Designing a nanobody against a bacterial PqqD family protein

Target sequence: MTTGTKIYEGGRGLGGAQVTVDGQPLDPRFDVRTFSPMGFEWTYEGDAPRQLALALLCDHLGDPARALALTEDFMRRVVAELDNAWMLTSEEIEAALPR

Starting nanobody, numbered sequentially along the chain: QVQLVESGGGLVQPGGSLRLSCAASGFNSSDYIMYWVRQAPGKGPEWLSHMNRKTGEIKYTDSVKGRFTISRDNAKNTLYLQMNSLKPDDTAVYYCVARKFLDVRRKYWGQGTQVTVSS

This is the structural model for those sequences.
């Protein structure tokens, strides 16, 4: 399926960081790897930001091994640069991947 | 300089309709993502709708799906939001937001237009 503009959103509420994909909670994919059991963070480099990068890449790619391989670079170039309330499109995730 | 000017807000009764416009200037639309966000009193911003600039594919948040329609006039560099079947819960300031593709930090916001749905 070539469609697949998905909208990823992140924000901070009373219960902490919340991240959705098309309005539904984003799976942190602890089954693939746990960088941070406390969940997602952004705006800086670290293990919680790595967890968000992994989760975004897993959802976008559907390939956990490839998502893991790309996690560190994506964390540094995208997740660390997000502001406190953010929106990403699936096209942006794809465009940010190395060739 | 990038500028976004929203219009079309107002007071409307439940079940009514409004059409919001966002006139954009200062950038080529092909390099920018434009979308609608609203902010109700005491809540954070809620993304509403986006149109994929390449494919034209449209996405809506669940709370507005079927009632709101996004469209774009590339010649006028204007984004529209047609809002039908309005409910009191739709009361908010509605914003047009633009940012360059992959530039996740530099966002441009319009001034916002108030939509109030009340009997």

Every structure and binding effect described here is a computed prediction, not a measurement.

Trial 1. V104P+K107P, in the binder's CDR3, is predicted to be deleterious. In the starting design, V104 rests against target E81 and L82, while K107 forms a salt bridge with target D83 and a hydrogen bond to the backbone of A85. The variant has no reliable bound model. Proline removes the lysine's charge and restricts the backbone, so lost contacts or a distorted loop could be responsible.

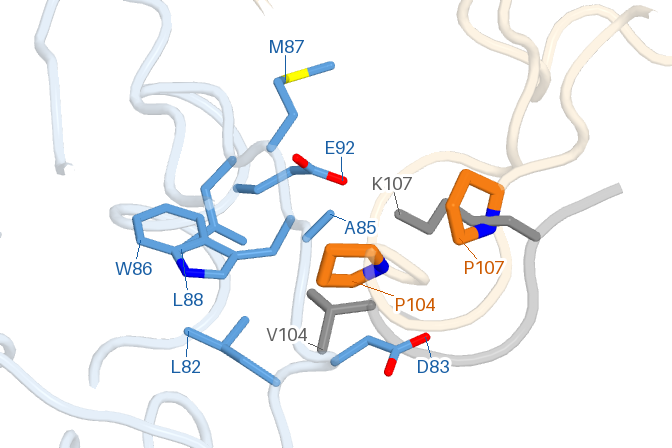
V104P+K107P near target L82, D83 and A85, with old side chains in gray, new ones in orange and target residues in blue. These views use one predicted model apiece and draw its polar contacts as dashes; some don't hold up in repeat predictions, and the text doesn't count them.

Trial 2. With H50Y+N52S in CDR2, the modelled interaction gets stronger. H50 touches only target I7, whereas the longer tyrosine also reaches T89 and hydrogen-bonds to E91. S52 keeps the asparagine's bond to target E91 but loses the one to T5, and framework W47 gains contact with target M87. Tyrosine's ring and hydroxyl seem to suit this partly nonpolar, partly acidic patch, although the two mutations cannot be credited separately. This variant becomes the parent sequence.

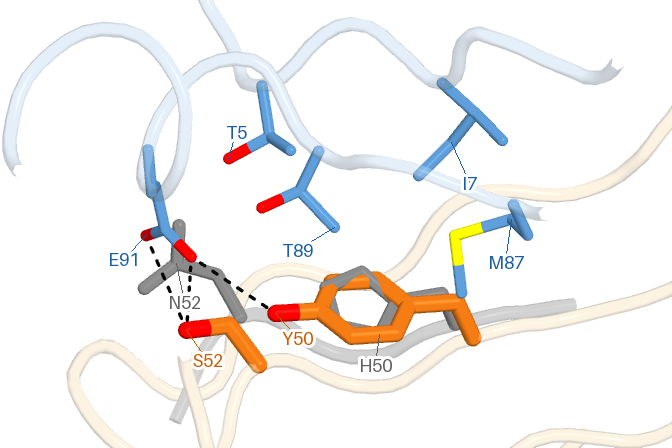
H50Y+N52S with target T5, I7, T89 and E91.

Trial 3. R99S+V104K, in CDR3, underperforms badly in silico. R99 makes a salt bridge with target E92 and a hydrogen bond to the backbone of M87, a pairing that short, uncharged serine is unlikely to reproduce. V104K places a charge where valine meets target E81 and L82. Either change may explain why the complex cannot be modelled with confidence.

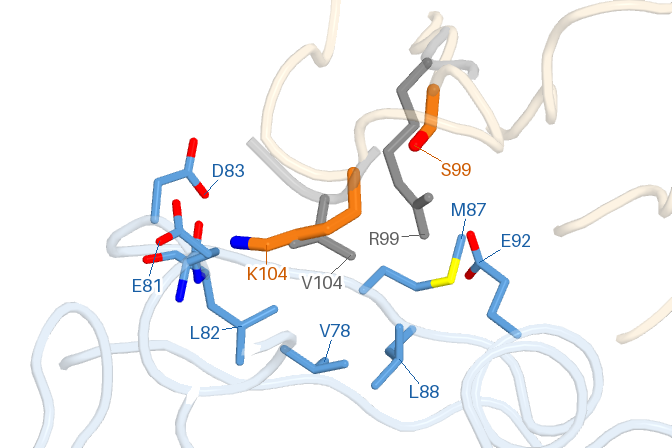
R99S+V104K laid onto the parent's pose, near target E81, L82, M87 and E92.

Trial 4. L102K is disfavored by the calculation. This CDR3 leucine lies against E92 and A95 on a target helix, and its backbone hydrogen-bonds to E92. Lysine might seem a natural partner for the glutamate, yet no dependable binding geometry emerges. The position probably calls for nonpolar bulk more than charge.

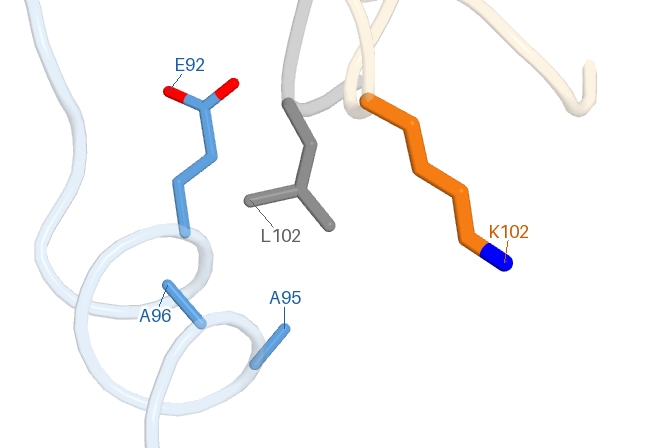
L102K laid onto the parent's pose, beside target E92, A95 and A96.

Trial 5. F101V+D103L, in CDR3, is predicted to be beneficial. F101 covers target E91, E92 and A95, while valine touches only E92; neither residue at binder position 103 makes a lasting contact. Nearby, L102 gains target V78, V104 trades target E81 for W86, and R105 adds a hydrogen bond to the backbone of target L82. Framework W47 loses its backbone bond to target E9. The loop may settle better with a smaller side chain and one less negative charge near an acidic surface. Both mutations enter the parent sequence.

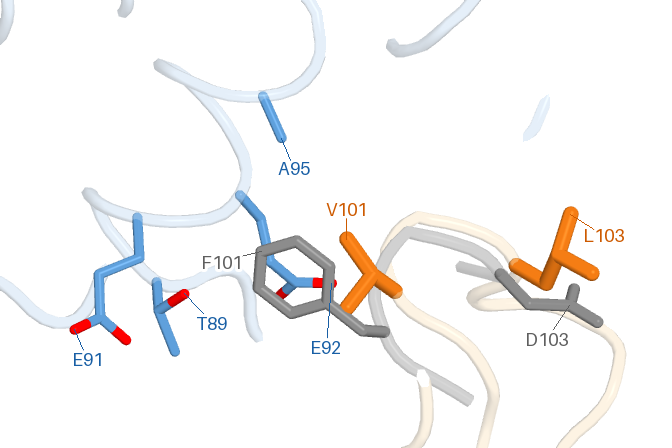
F101V+D103L near target E91, E92 and A95.

Trial 6. The modelled interaction gets much weaker with K59R+R105S, and the binder's placement becomes uncertain. In CDR2, K59 lies along target T5 and I7, bonds to the T5 backbone and forms a salt bridge with D22. In CDR3, R105 pairs with target E81 and hydrogen-bonds to the backbone of T43, A80, E81 and L82. Arginine preserves the charge at 59, whereas serine gives up both charge and reach at 105, making the latter the likelier cause.

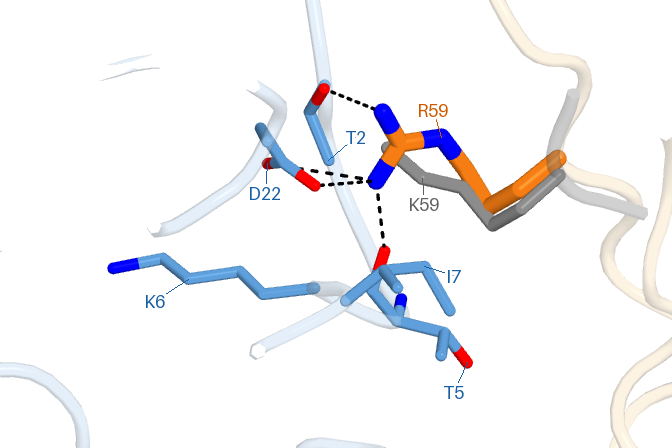
K59R among target T5, K6, I7 and D22.

Trial 7. Y50H+E57T, in CDR2, is strongly disfavored by the calculation, which finds no convincing complex. Histidine probably falls short of target T89 and E91, which Y50 reaches. Threonine removes a negative charge near target E91, but may also disturb E57's contact with G4 and its hydrogen bonds to T5. The effects of the two mutations are not separable here.

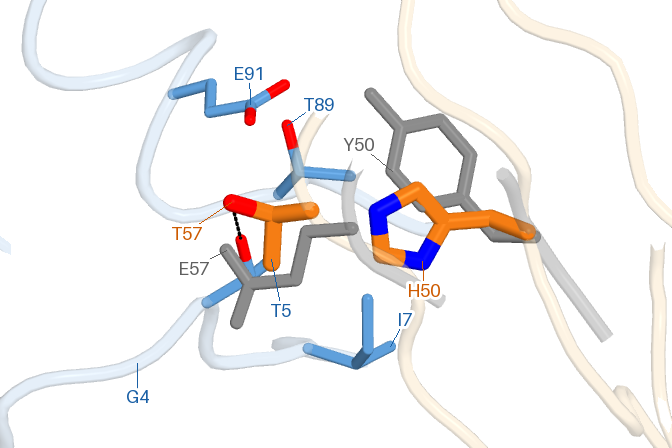
Y50H+E57T with target G4, T5, T89 and E91.

Trial 8. R105N is predicted to be highly deleterious, leaving no trustworthy bound structure. Asparagine can donate hydrogen bonds, but it is neutral and much shorter than arginine. It presumably cannot pair with target E81 while spanning the backbone of T43, A80, E81 and L82. As a single mutation, it shows how heavily the prediction depends on R105.

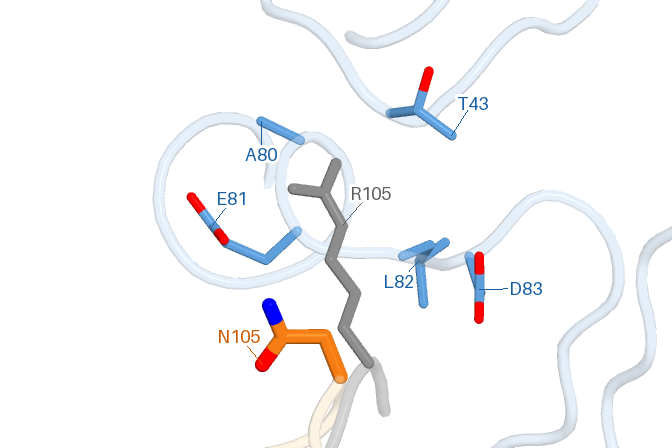
R105N laid onto the parent's pose, with target T43, A80, E81, L82 and D83.

Trial 9. E57S outperforms the parent sequence in silico. The CDR2 glutamate hydrogen-bonds to target T5 but sits close to the like charge of target E91. Serine keeps a bond to T5 and adds one to the backbone of T3, while giving up the close fit against G4 and T5. Relief of repulsion is a plausible explanation, though removing the charge was not enough when E57T came with Y50H. E57S is carried forward.

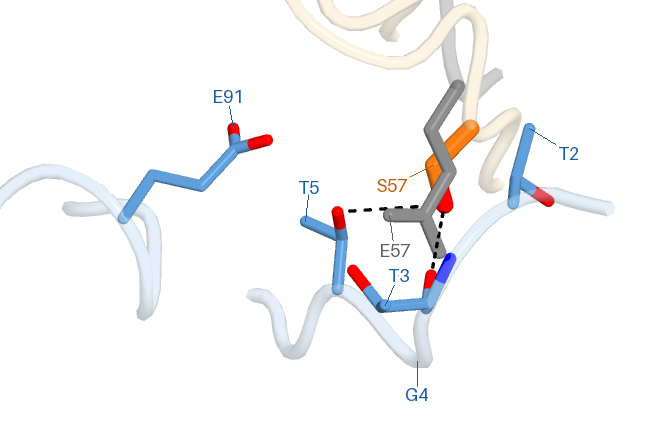
E57S with target T3, G4, T5 and E91.

Trial 10. Y35F+V101I weakens the modelled interaction sharply. In CDR1, phenylalanine touches target M87 just as tyrosine does, and in CDR3 isoleucine meets target E92 just as valine does. W47 even gains a hydrogen bond to target E9, and R105 a contact with target L82. The contacts do not account for the result.

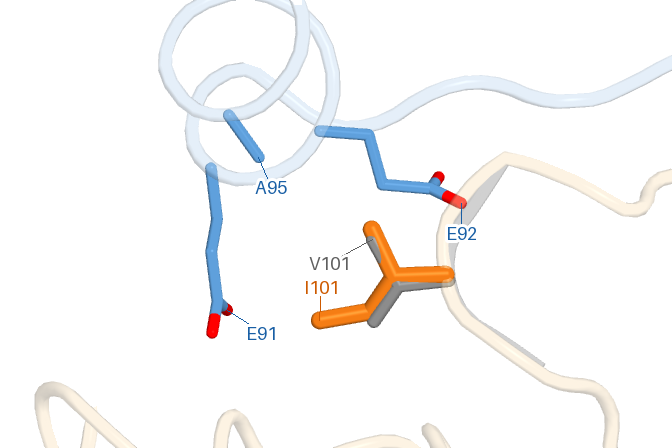
V101I beside target E91, E92 and A95.

Trial 11. S52K+R105V underperforms by a wide margin in silico, and the binder has no well-defined position. Lysine could in principle pair with target E91, but may be too long for the place where S52 hydrogen-bonds to it. Valine can supply neither R105's salt bridge to target E81 nor its bonds to the target backbone. Given trial 8, that loss could be sufficient, so lysine at 52 remains hard to judge.

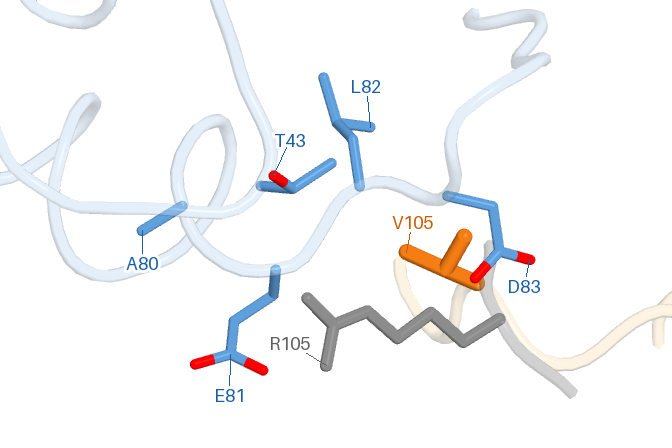
R105V with target T43, A80, E81, L82 and D83.

Trial 12. The calculation disfavors K54Y. Neither side chain at this CDR2 position consistently touches the target, but the nearby S57 loses its hydrogen bond to target T5. The effect may be indirect, through loop shape or the loss of a positive charge that complements the acidic target.

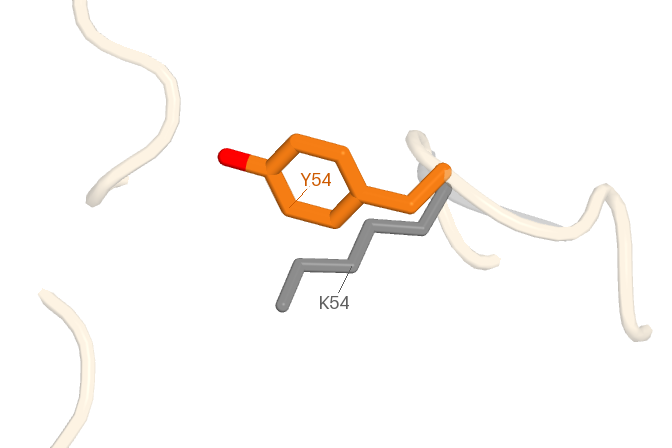
K54Y, with no target residue close enough to be drawn.

Trial 13. Y35I is predicted to be severely deleterious, and no credible complex is obtained. Y35 in CDR1 lies against target M87, and an aromatic face is a good partner for methionine. Isoleucine is hydrophobic but shorter and branched, and may not fill the same space. Since phenylalanine also appears in a disfavored variant in trial 10, the tyrosine hydroxyl may matter as well as the ring.

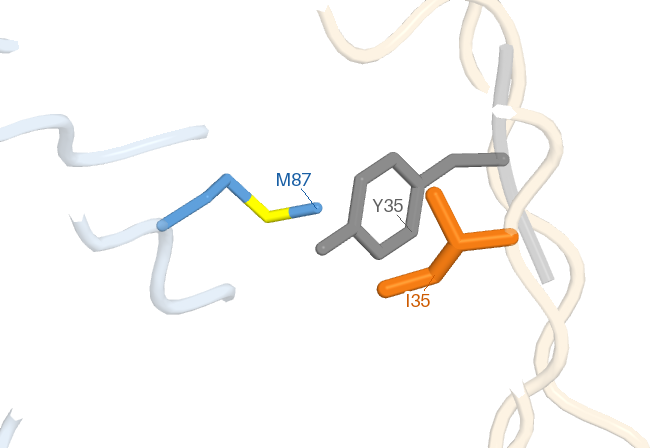
Y35I next to target M87.

Trial 14. R53V+I58T is favored by the calculation. Neither CDR2 position makes a persistent contact with the target, before or after mutation, so the contacts offer no explanation. The pair might influence how the loop presents S52, S57 and K59. Both mutations join the parent sequence.

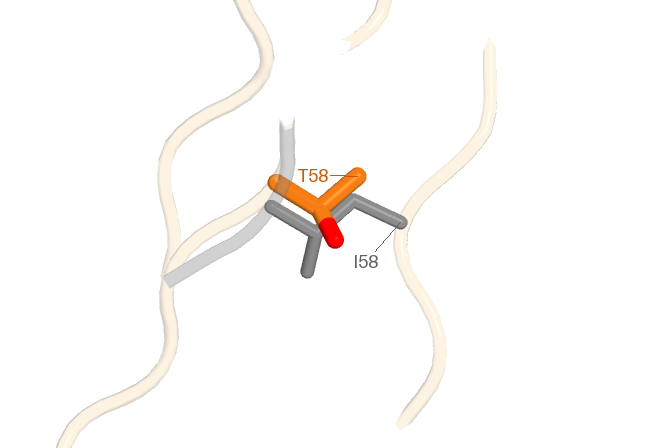
I58T, with no target residue near enough to be shown.

Trial 15. With R99E+L102I in CDR3, the modelled interaction is far weaker and its geometry unresolved. Glutamate puts a negative charge where R99 forms its salt bridge with target E92, and it cannot donate the hydrogen bond to the M87 backbone. Isoleucine shifts the branch point of L102, which fits against target V78, E92 and A96. Charge reversal is the more obvious suspect, but it is not tested alone.

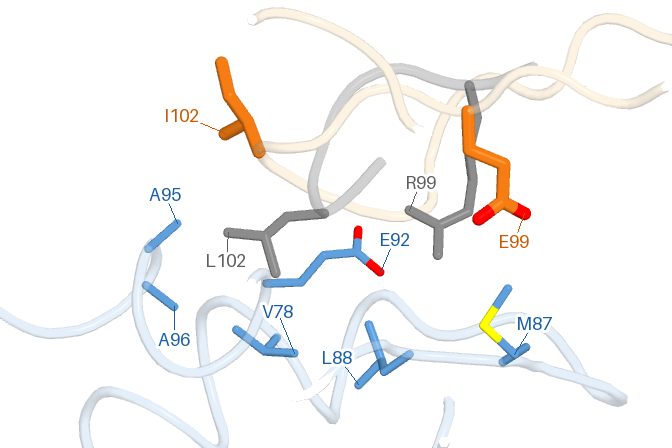
R99E+L102I laid onto the parent's pose, with target V78, M87, E92 and A96.

Trial 16. S52N+L102M markedly underperforms in silico. In CDR2, asparagine retains the hydrogen bond to target E91. In CDR3, methionine keeps the contacts with target V78 and E92 and exchanges A96 for L88. W47 and K107 gain hydrogen bonds to target E9 and the A85 backbone, respectively. These contacts give no clear reason for so large a decline, although methionine's flexibility or crowding of N52 near Y50 could contribute.

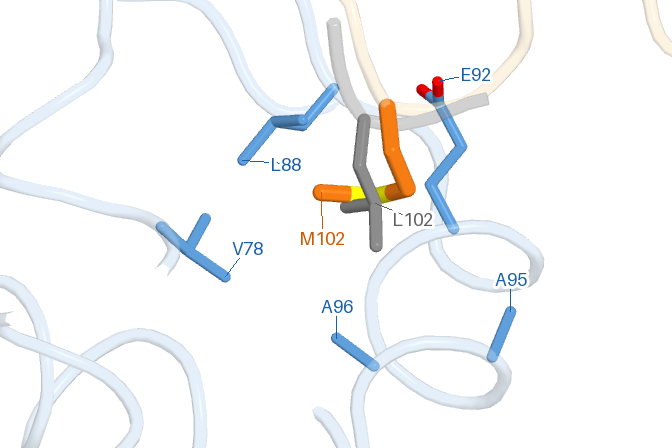
L102M among target V78, L88, E92 and A96.

Trial 17. Y50H+S52N is predicted to be very deleterious, with no reliable placement on the target. It reverses trial 2, removing the tyrosine that touches target T5, I7 and T89 and the serine that joins it in bonding to E91. The starting design does form a modelled complex with H50 and N52, so the intervening mutations may have made the binder more dependent on Y50 and S52.

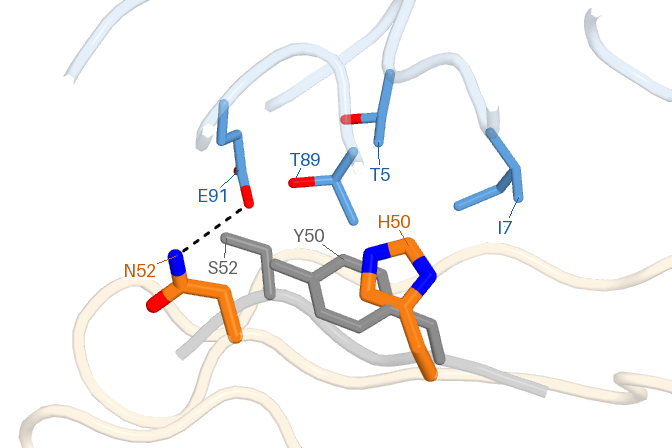
Y50H+S52N with target T5, I7, T89 and E91.

The best design is the parent sequence established in trial 14, carrying H50Y+N52S+R53V+E57S+I58T+F101V+D103L. It far outperforms the starting nanobody in silico, and its interface is modelled with confidence.

Final sequence: QVQLVESGGGLVQPGGSLRLSCAASGFNSSDYIMYWVRQAPGKGPEWLSYMSVKTGSTKYTDSVKGRFTISRDNAKNTLYLQMNSLKPDDTAVYYCVARKVLLVRRKYWGQGTQVTVSS

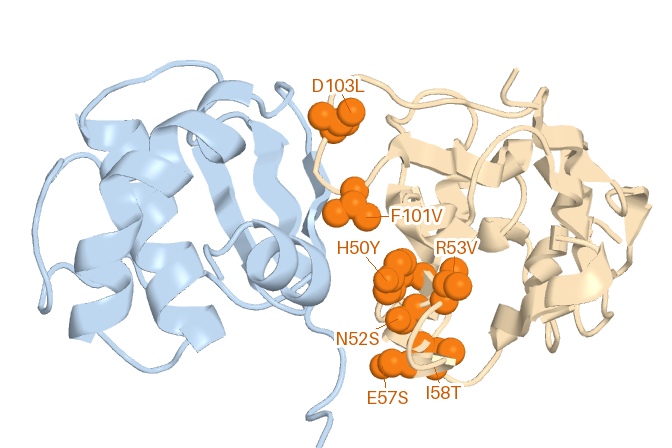
The final complex, with the target in pale blue, the binder in pale orange and side chains that differ from the start as orange spheres.

Against this target, the predictions favor long, positively charged binder side chains that meet acidic residues and also bond to the target backbone: R105 at E81, R99 at E92 and K59 at D22. The evidence is most direct for R105. They also favor aromatic and aliphatic cover for the target's nonpolar patches, with Y35 and W47 on M87, Y50 across T5, I7 and T89, L102 against V78 and A96, and V104 on L82 and W86. Around target E91 and T5, neutral hydroxyl groups are preferred, supplied by binder Y50, S52 and S57.

The predictions argue against shortening R105, placing an acid at binder position 57 or lysine at 102, and replacing Y35 with isoleucine or K54 with tyrosine. On the less certain evidence of paired mutations, they also discourage replacing R99 or Y50, introducing prolines at 104 and 107, and assuming that conservative changes at 35, 52, 101 or 102 are harmless.